A minibinder against ribosomal silencing factor RsfS

The starting design was a 93-residue helical minibinder that rested its first two helices against ribosomal silencing factor RsfS from Gammaproteobacteria. All structures and effects on binding described here were computed, not measured.

Target sequence: MQIDALKTLVIEALEDVKANDITMLDVSRLTSVTDWMVVASGTSSRHISALANSVITAAKENGVPPLGVEGENGADWVLVDLGDLVVHLMLPQTRELYDLERLWADLPTDSTDVGAGECAEDGAEEVGEEVKA

Starting design: SPERFRDLFLALIRIGVRRLRRKAERLARRLGPEEFREEFAEAMAEFFDDMRALARKAAARLGEENFQEALLELMEEIEEEFAEEVYERFRAQ

Backbone model:
Amino acid sequence: MQIDALKTLVIEALEDVKANDITMLDVSRLTSVTDWMVVASGTSSRHISALANSVITAAKENGVPPLGVEGENGADWVLVDLGDLVVHLMLPQTRELYDLERLWADLPTDSTDVGAGECAEDGAEEVGEEVKA
Amino acid sequence: SPERFRDLFLALIRIGVRRLRRKAERLARRLGPEEFREEFAEAMAEFFDDMRALARKAAARLGEENFQEALLELMEEIEEEFAEEVYERFRAQ
């Protein structure tokens, strides 16, 4: 399955069970772990379990059975490995504690003035925000 | 909690190792022993350096120095064990 179709599949599965704050992260240039991370929140451990089951079921129905599922107790965190995309399901407080979106965004491949390629960061460090609205 | 991040960290390592194993299989089909060893060592170093950076950032955020040391030590064991597995299977000698 192509990555764009996989991303859509996962987003729809999460929305079907009303996940909160679905965030997609392209980590292909930041780490060798996977290409995409999807982070979403559930309101309870039971909700997180339902979200995970929705993603797992949708993936299996589309011929992409998960390579692994971590956090099986379904407590406050579950991870579903779909290969090129990894889904993180967390309670909001767990998500804030680890702040995975920031960890991945700040993960350096700082071997040598990273920014080669498509890193379209023109003075992003100086202008925290675009002045032009 | 540190324990839950460790589980996440191990899961990410497991994913990356799975990808590296597939890469080793592809490289072994195309390359002679010296080129395989060189290219695979580079890919492995890149992945485990990424994971070390993650461990350091997570430990700084959680404020736990012993946690960082434990993750890095665990990573060294995993990296060594994985390297032995790969070179044993695809050893050029």

Binder helix 1 lay across the target's strands, including E70, W77 and D81, while helix 2 met the target's S32–V33 loop and its helical L103 and W104. Each step altered the template, meaning the best design so far, and substitutions were carried forward only where noted.

1. R to D at position 4 reversed the charge of a helix 1 residue that grazed target A75, D76, W77 and Y98. For this variant, predicted binding was essentially unchanged. D4 packed against target Y98, and the arginine's light contacts had apparently contributed little.

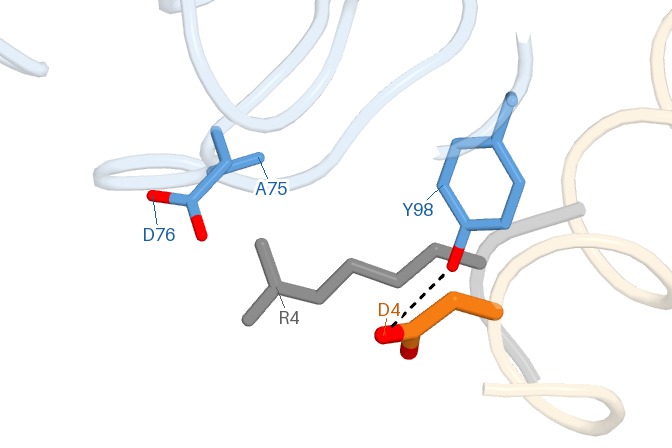
R to D at position 4, with the old side chain in gray, the new one in orange and target A75, D76 and Y98 in blue. The close-ups each come from a single predicted structure, whose polar contacts are dashed; the text follows the consensus of the predictions, so the two can differ.

2. L to D at position 12 put a charge in helix 1 where leucine had rested on target V33 and W104. When it came to this substitution, modelled binding got worse. The variant could not be placed reliably; in this template, the carboxylate may have lacked a polar partner.

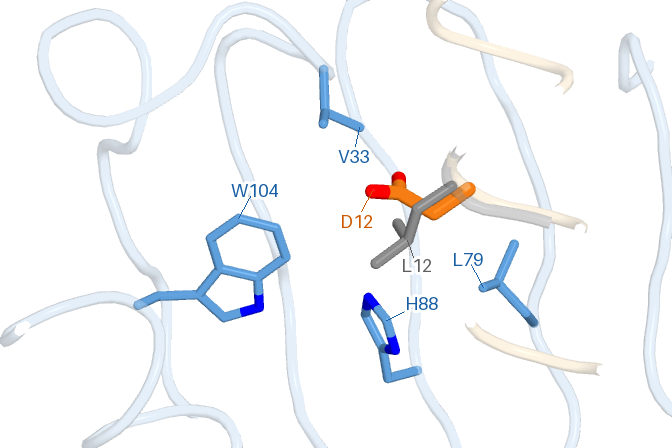
L to D at position 12, laid onto the earlier design's pose, with target V33, L79, H88 and W104.

3. This step combined F to Y at position 5, D to E at position 7 and M to L at position 75. F5 had packed against target Y98, D7 had brushed target W77, and M75, in helix 3, had no lasting contact. The mutant looked like a wash in the prediction. Y5 still lay against target Y98 and hydrogen-bonded to its backbone, while E7 and L75 behaved like their predecessors, as might be expected of conservative substitutions.

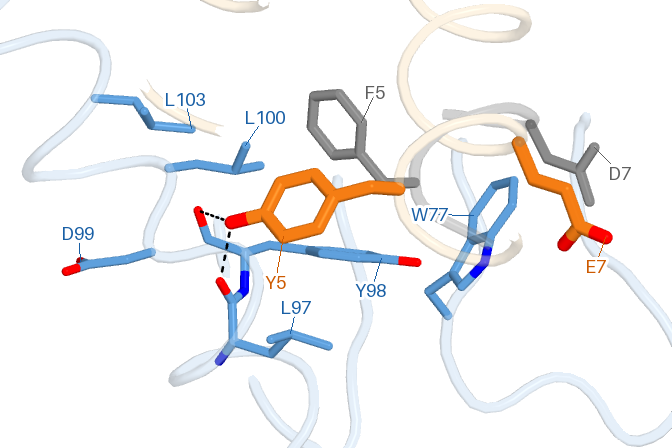
F to Y at position 5 and D to E at position 7, with target W77, L97 and Y98.

4. R to W at position 61 replaced a helix 2 arginine that formed a salt bridge with target D99 but sat near the like charge of target R102. With the binder carrying tryptophan, computed affinity held steady. W61 packed against target D99, R102 and L103, perhaps making up for the lost bridge.

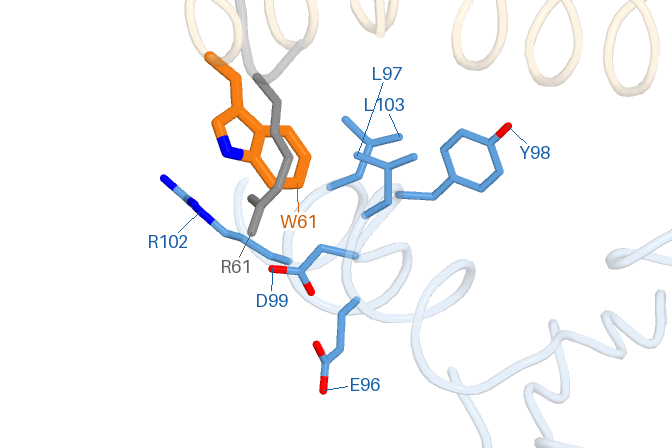
R to W at position 61, with target D99, R102 and L103.

5. F to I at position 5 removed a helix 1 ring that lay on target Y98, to which the residue's backbone also hydrogen-bonded. So edited, the binder was predicted to bind more strongly, and it became the template. I5 touched both L97 and Y98 of the target, and binder L8 reached target L79. The helix may have settled differently, though these contacts did not establish the cause.

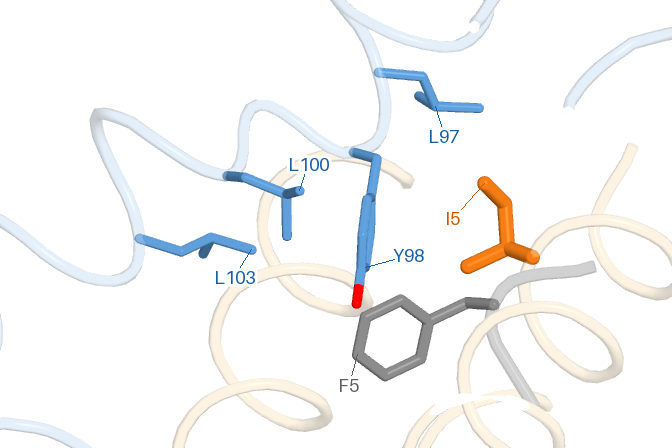
F to I at position 5, with target L97, Y98, L100 and L103.

6. I to W at position 5 put a large ring where isoleucine met target L97 and Y98. For this variant, modelled binding remained about the same, and the template kept I5. W5 lay against target Y98 and L103, while binder L8 lost target L79. The site evidently had room for bulk, and neither the L97 nor the L79 contact seemed essential.

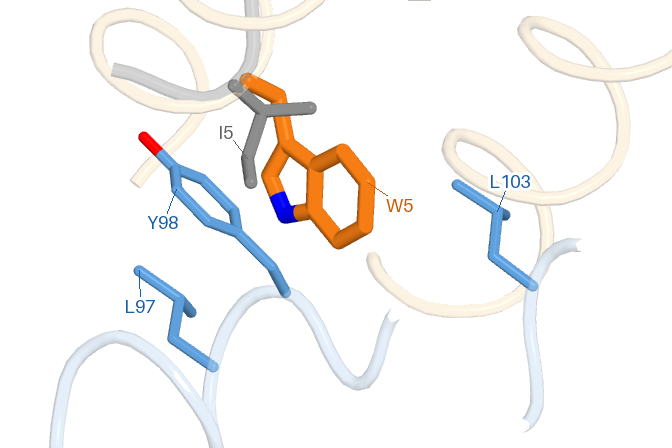
I to W at position 5, with the old binder laid onto the new pose beside target L97, Y98 and L103.

7. L to A at position 12 shortened a side chain that, in this template, leaned on target Y98. Here, predicted binding got far worse. No dependable model of the complex emerged, but a methyl group was probably too small to fill the site.

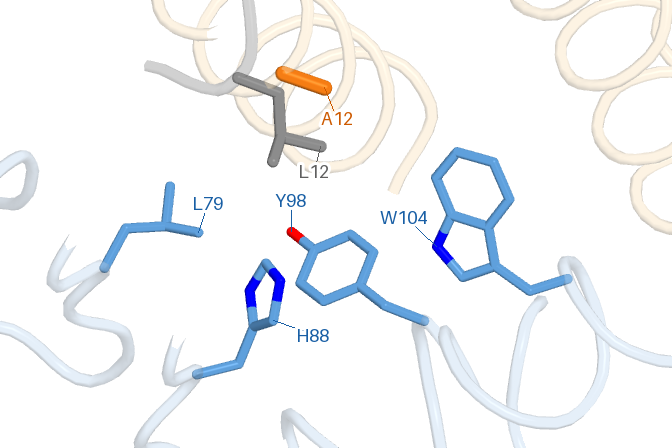
L to A at position 12, with target L79, H88, Y98 and W104.

8. R to N at position 18 removed a helix 1 arginine that formed salt bridges with target E70 and D81. The mutant looked like a setback for computed binding. Its placement was uncertain, but a short, neutral amide presumably could not replace the charge pairing.

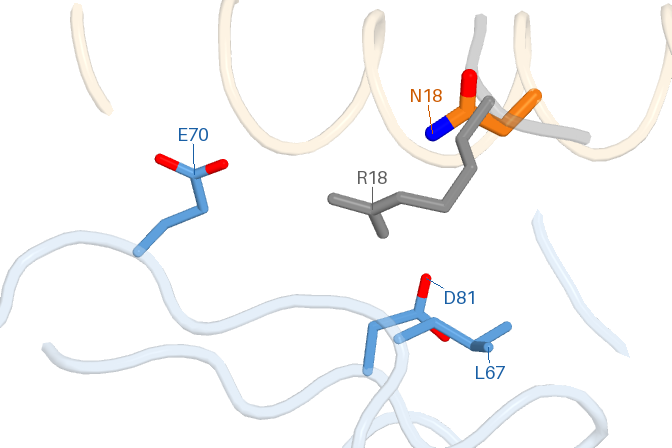
R to N at position 18, with target L67, E70 and D81.

9. This step joined L to A at position 12, R to N at position 19 and L to I at position 54. L12 had touched target Y98, and R19 had paired with target D81 and hydrogen-bonded to the backbone of target V33 and G83. L54, in helix 2, had rested on target L103 and W104. With the binder carrying all three, expected affinity fell sharply, and no reliable pose was found. A12 had been very costly alone, so the other two could not be judged.

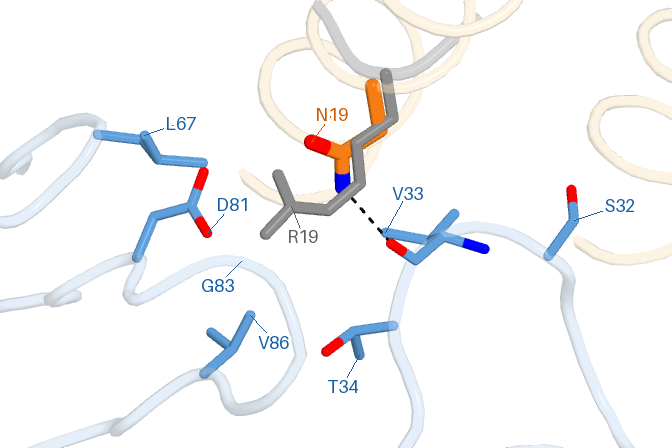
R to N at position 19, with target V33, T34, D81 and G83.

10. L to D at position 12 was tried again, now in the I5 template, where leucine contacted target Y98. Edited this way, the binder was predicted to bind more strongly, and it became the template. D12 hydrogen-bonded to target H88 and Y98 and packed against target H88 and W104. Only position 5 differed from step 2, suggesting that I5 let the carboxylate reach partners that repaid the cost of leaving water.

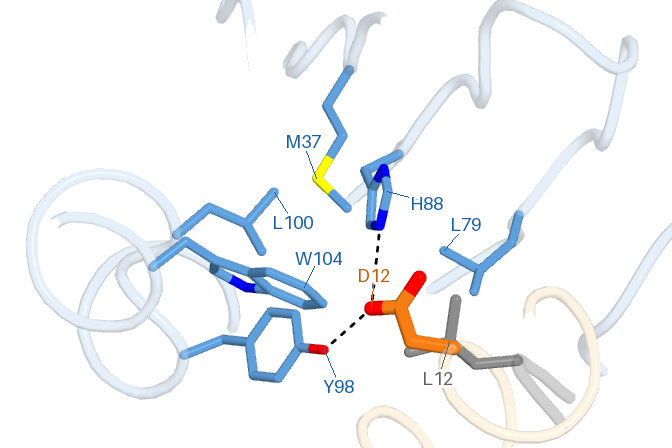
L to D at position 12, with target H88, Y98 and W104.

11. R to E at position 4, D to Y at position 12 and R to D at position 14 came together in helix 1. R4 had paired with target D76, D12 had bonded to target H88 and Y98, and R14 had no stable partner. For this variant, predicted binding deteriorated greatly, leaving no trustworthy pose. Losing the aspartate or adding negative charge near target D76 and E70 could each have contributed.

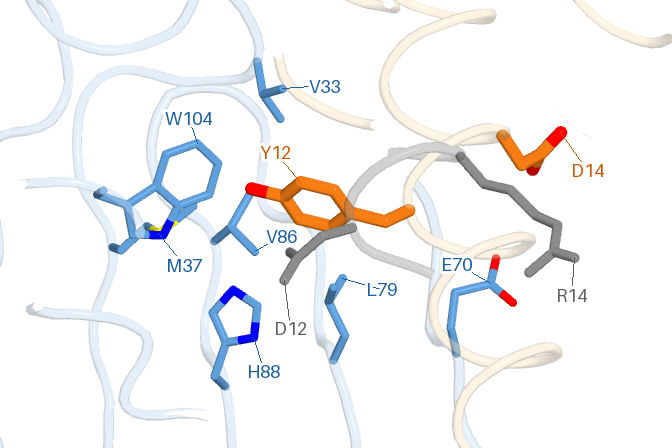
D to Y at position 12 and R to D at position 14, with target E70, H88 and W104.

12. This step made I to M at position 15, M to L at position 44 and M to Y at position 51. I15 had sat on target E70, L79, D81 and V86; in helix 2, M44 had no regular contact and M51 touched target W104. With this set, modelled binding got worse. M15 lost target E70, L44 stayed unengaged and Y51 kept target W104. Binder R18 also lost its bridge to target D81, and binder D12 its packing on target W104, a possible cause that could not be traced to one substitution.

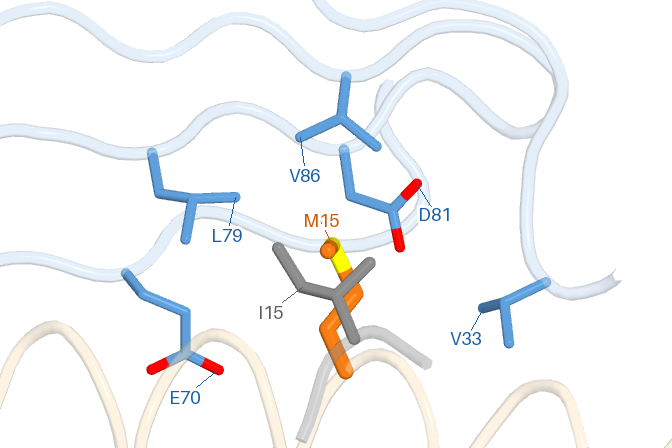
I to M at position 15, with target E70, L79, D81 and V86.

13. A to R at position 11 enlarged a helix 1 residue tucked against target E70 and W77. The mutant looked like a large loss in predicted binding. Its position on the target was unresolved; arginine probably did not fit, despite the nearby acid.

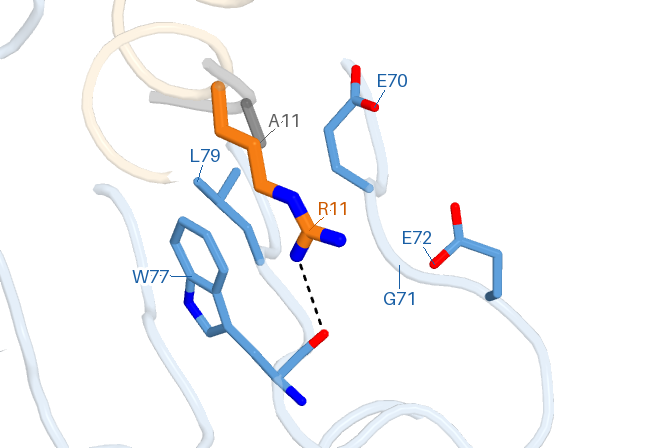
A to R at position 11, with target E70, E72 and W77.

14. I to V at position 15 came with K to E at position 23 and E to R at position 46. I15 had contacted target E70, L79, D81 and V86, while K23 in helix 1 and E46 in helix 2 had no consistent partners. With the binder carrying these, computed affinity rose greatly, and all three entered the template. V15 exchanged target E70 for V33, E23 stayed unengaged, and R46 grazed target D110. Binder R14 regained a salt bridge with target E70. A better fit at position 15 or more favorable charge placement may have helped, but neither was tested alone.

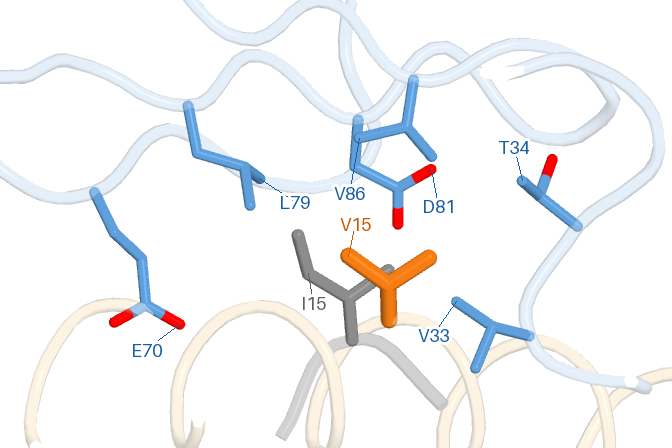
I to V at position 15, with target V33, L79, D81 and V86.

15. D to L at position 12 restored the original residue where aspartate hydrogen-bonded to target H88 and Y98. So edited, the binder was expected to bind far less strongly. L12 packed only against target W104, suggesting that nonpolar contact could not replace those bonds.

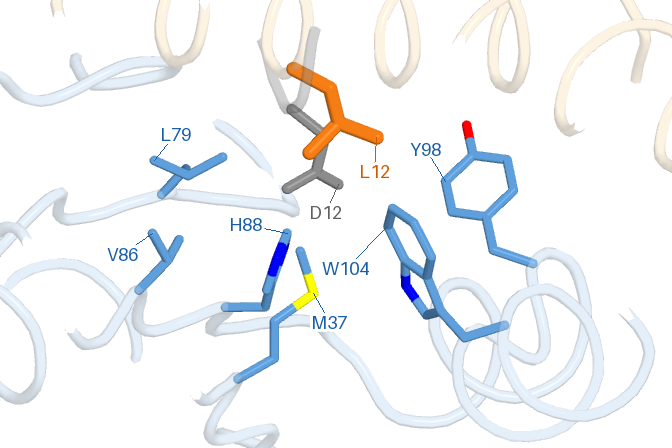
D to L at position 12, with target H88, Y98 and W104.

16. K to R at position 57 changed a helix 2 lysine that paired with target D106, lay on target L103 and bonded to the backbone of target R102. For this variant, predicted binding stayed about level. R57 only skimmed target L103, D106 and L107, so the lysine's specific contacts may have mattered little.

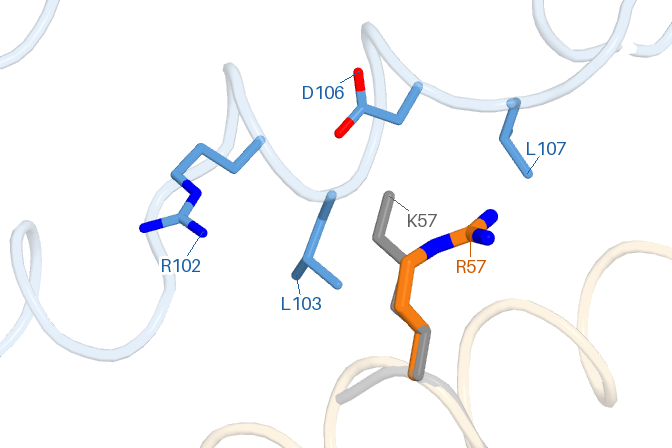
K to R at position 57, with target R102, L103, D106 and L107.

17. R to L at position 18 replaced the arginine that lay on target L67 and formed a salt bridge with target D81. When it came to leucine, computed binding got far worse, with no dependable pose. As with asparagine, the missing positive charge was the likely cause.

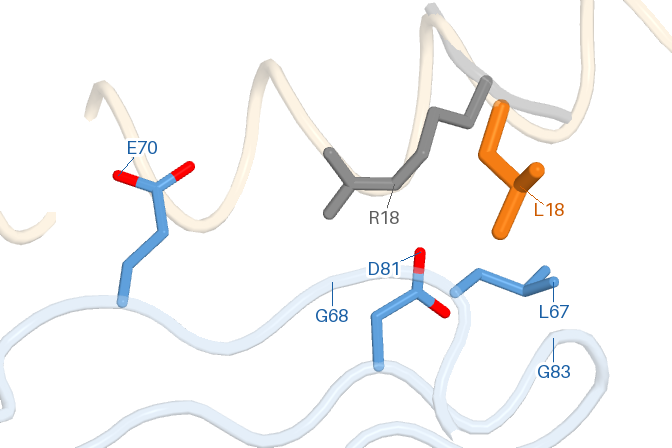
R to L at position 18, laid onto the earlier design's pose, with target L67, E70 and D81.

18. D to H at position 12 put an imidazole ring in place of the carboxylate bonded to target H88 and Y98. The mutant looked like a major setback in the prediction. H12 packed against target L79, H88 and W104 and kept a hydrogen bond to H88, but not to Y98. The lost bond, the lost charge or the added bulk may have been responsible.

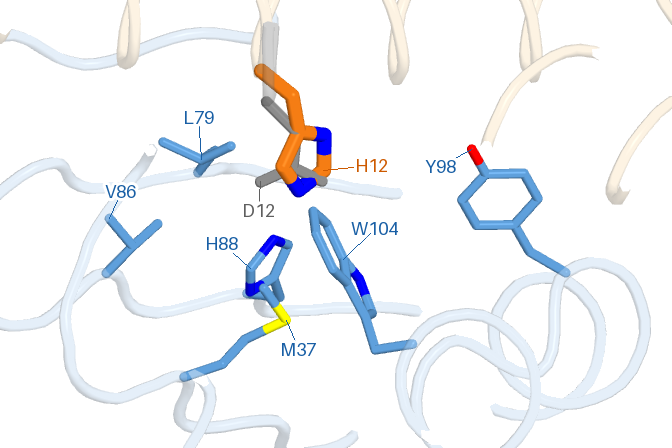
D to H at position 12, with target L79, H88, Y98 and W104.

The best design came from step 14 and was predicted to bind far better than the start, with a confidently modelled interface. It carried F to I at position 5, L to D at position 12, I to V at position 15, K to E at position 23 and E to R at position 46.

Final design: SPERIRDLFLADIRVGVRRLRREAERLARRLGPEEFREEFAEAMARFFDDMRALARKAAARLGEENFQEALLELMEEIEEEFAEEVYERFRAQ

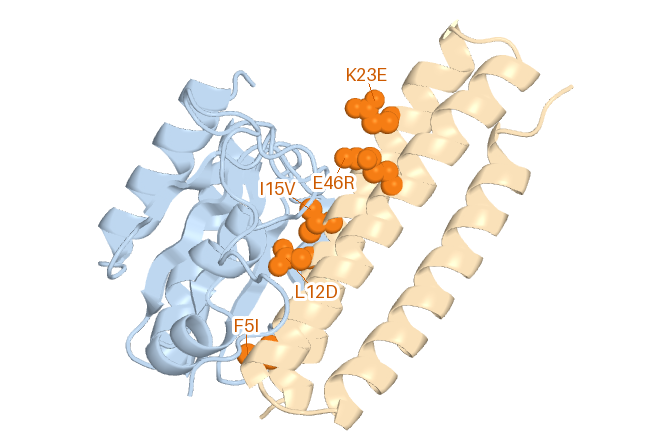
The final complex, with the target in pale blue, the binder in pale orange and the side chains that differ from the start as orange spheres.

Against this target, the predictions favored a closely fitted binder helix 1. Position 12 did best as an aspartate bonded to target H88 and Y98, a benefit seen with isoleucine at position 5 but not phenylalanine. Tryptophan matched isoleucine at position 5, though it was tested only alongside binder L12. Position 18 favored arginine beside target D81, and position 11 a small alanine against target E70 and W77. Valine at position 15 was favored as part of a set with binder E23 and R46. In helix 2, F47, M51 and L54 covered target V33, L103 and W104 with nonpolar side chains, although none was tested alone, and positions 57 and 61 tolerated the substitutions tried.

The predictions disfavored neutral residues at binder position 18, arginine at position 11, and alanine at position 12. Once the aspartate there had its polar partners, they also strongly disfavored exchanging it for leucine or histidine.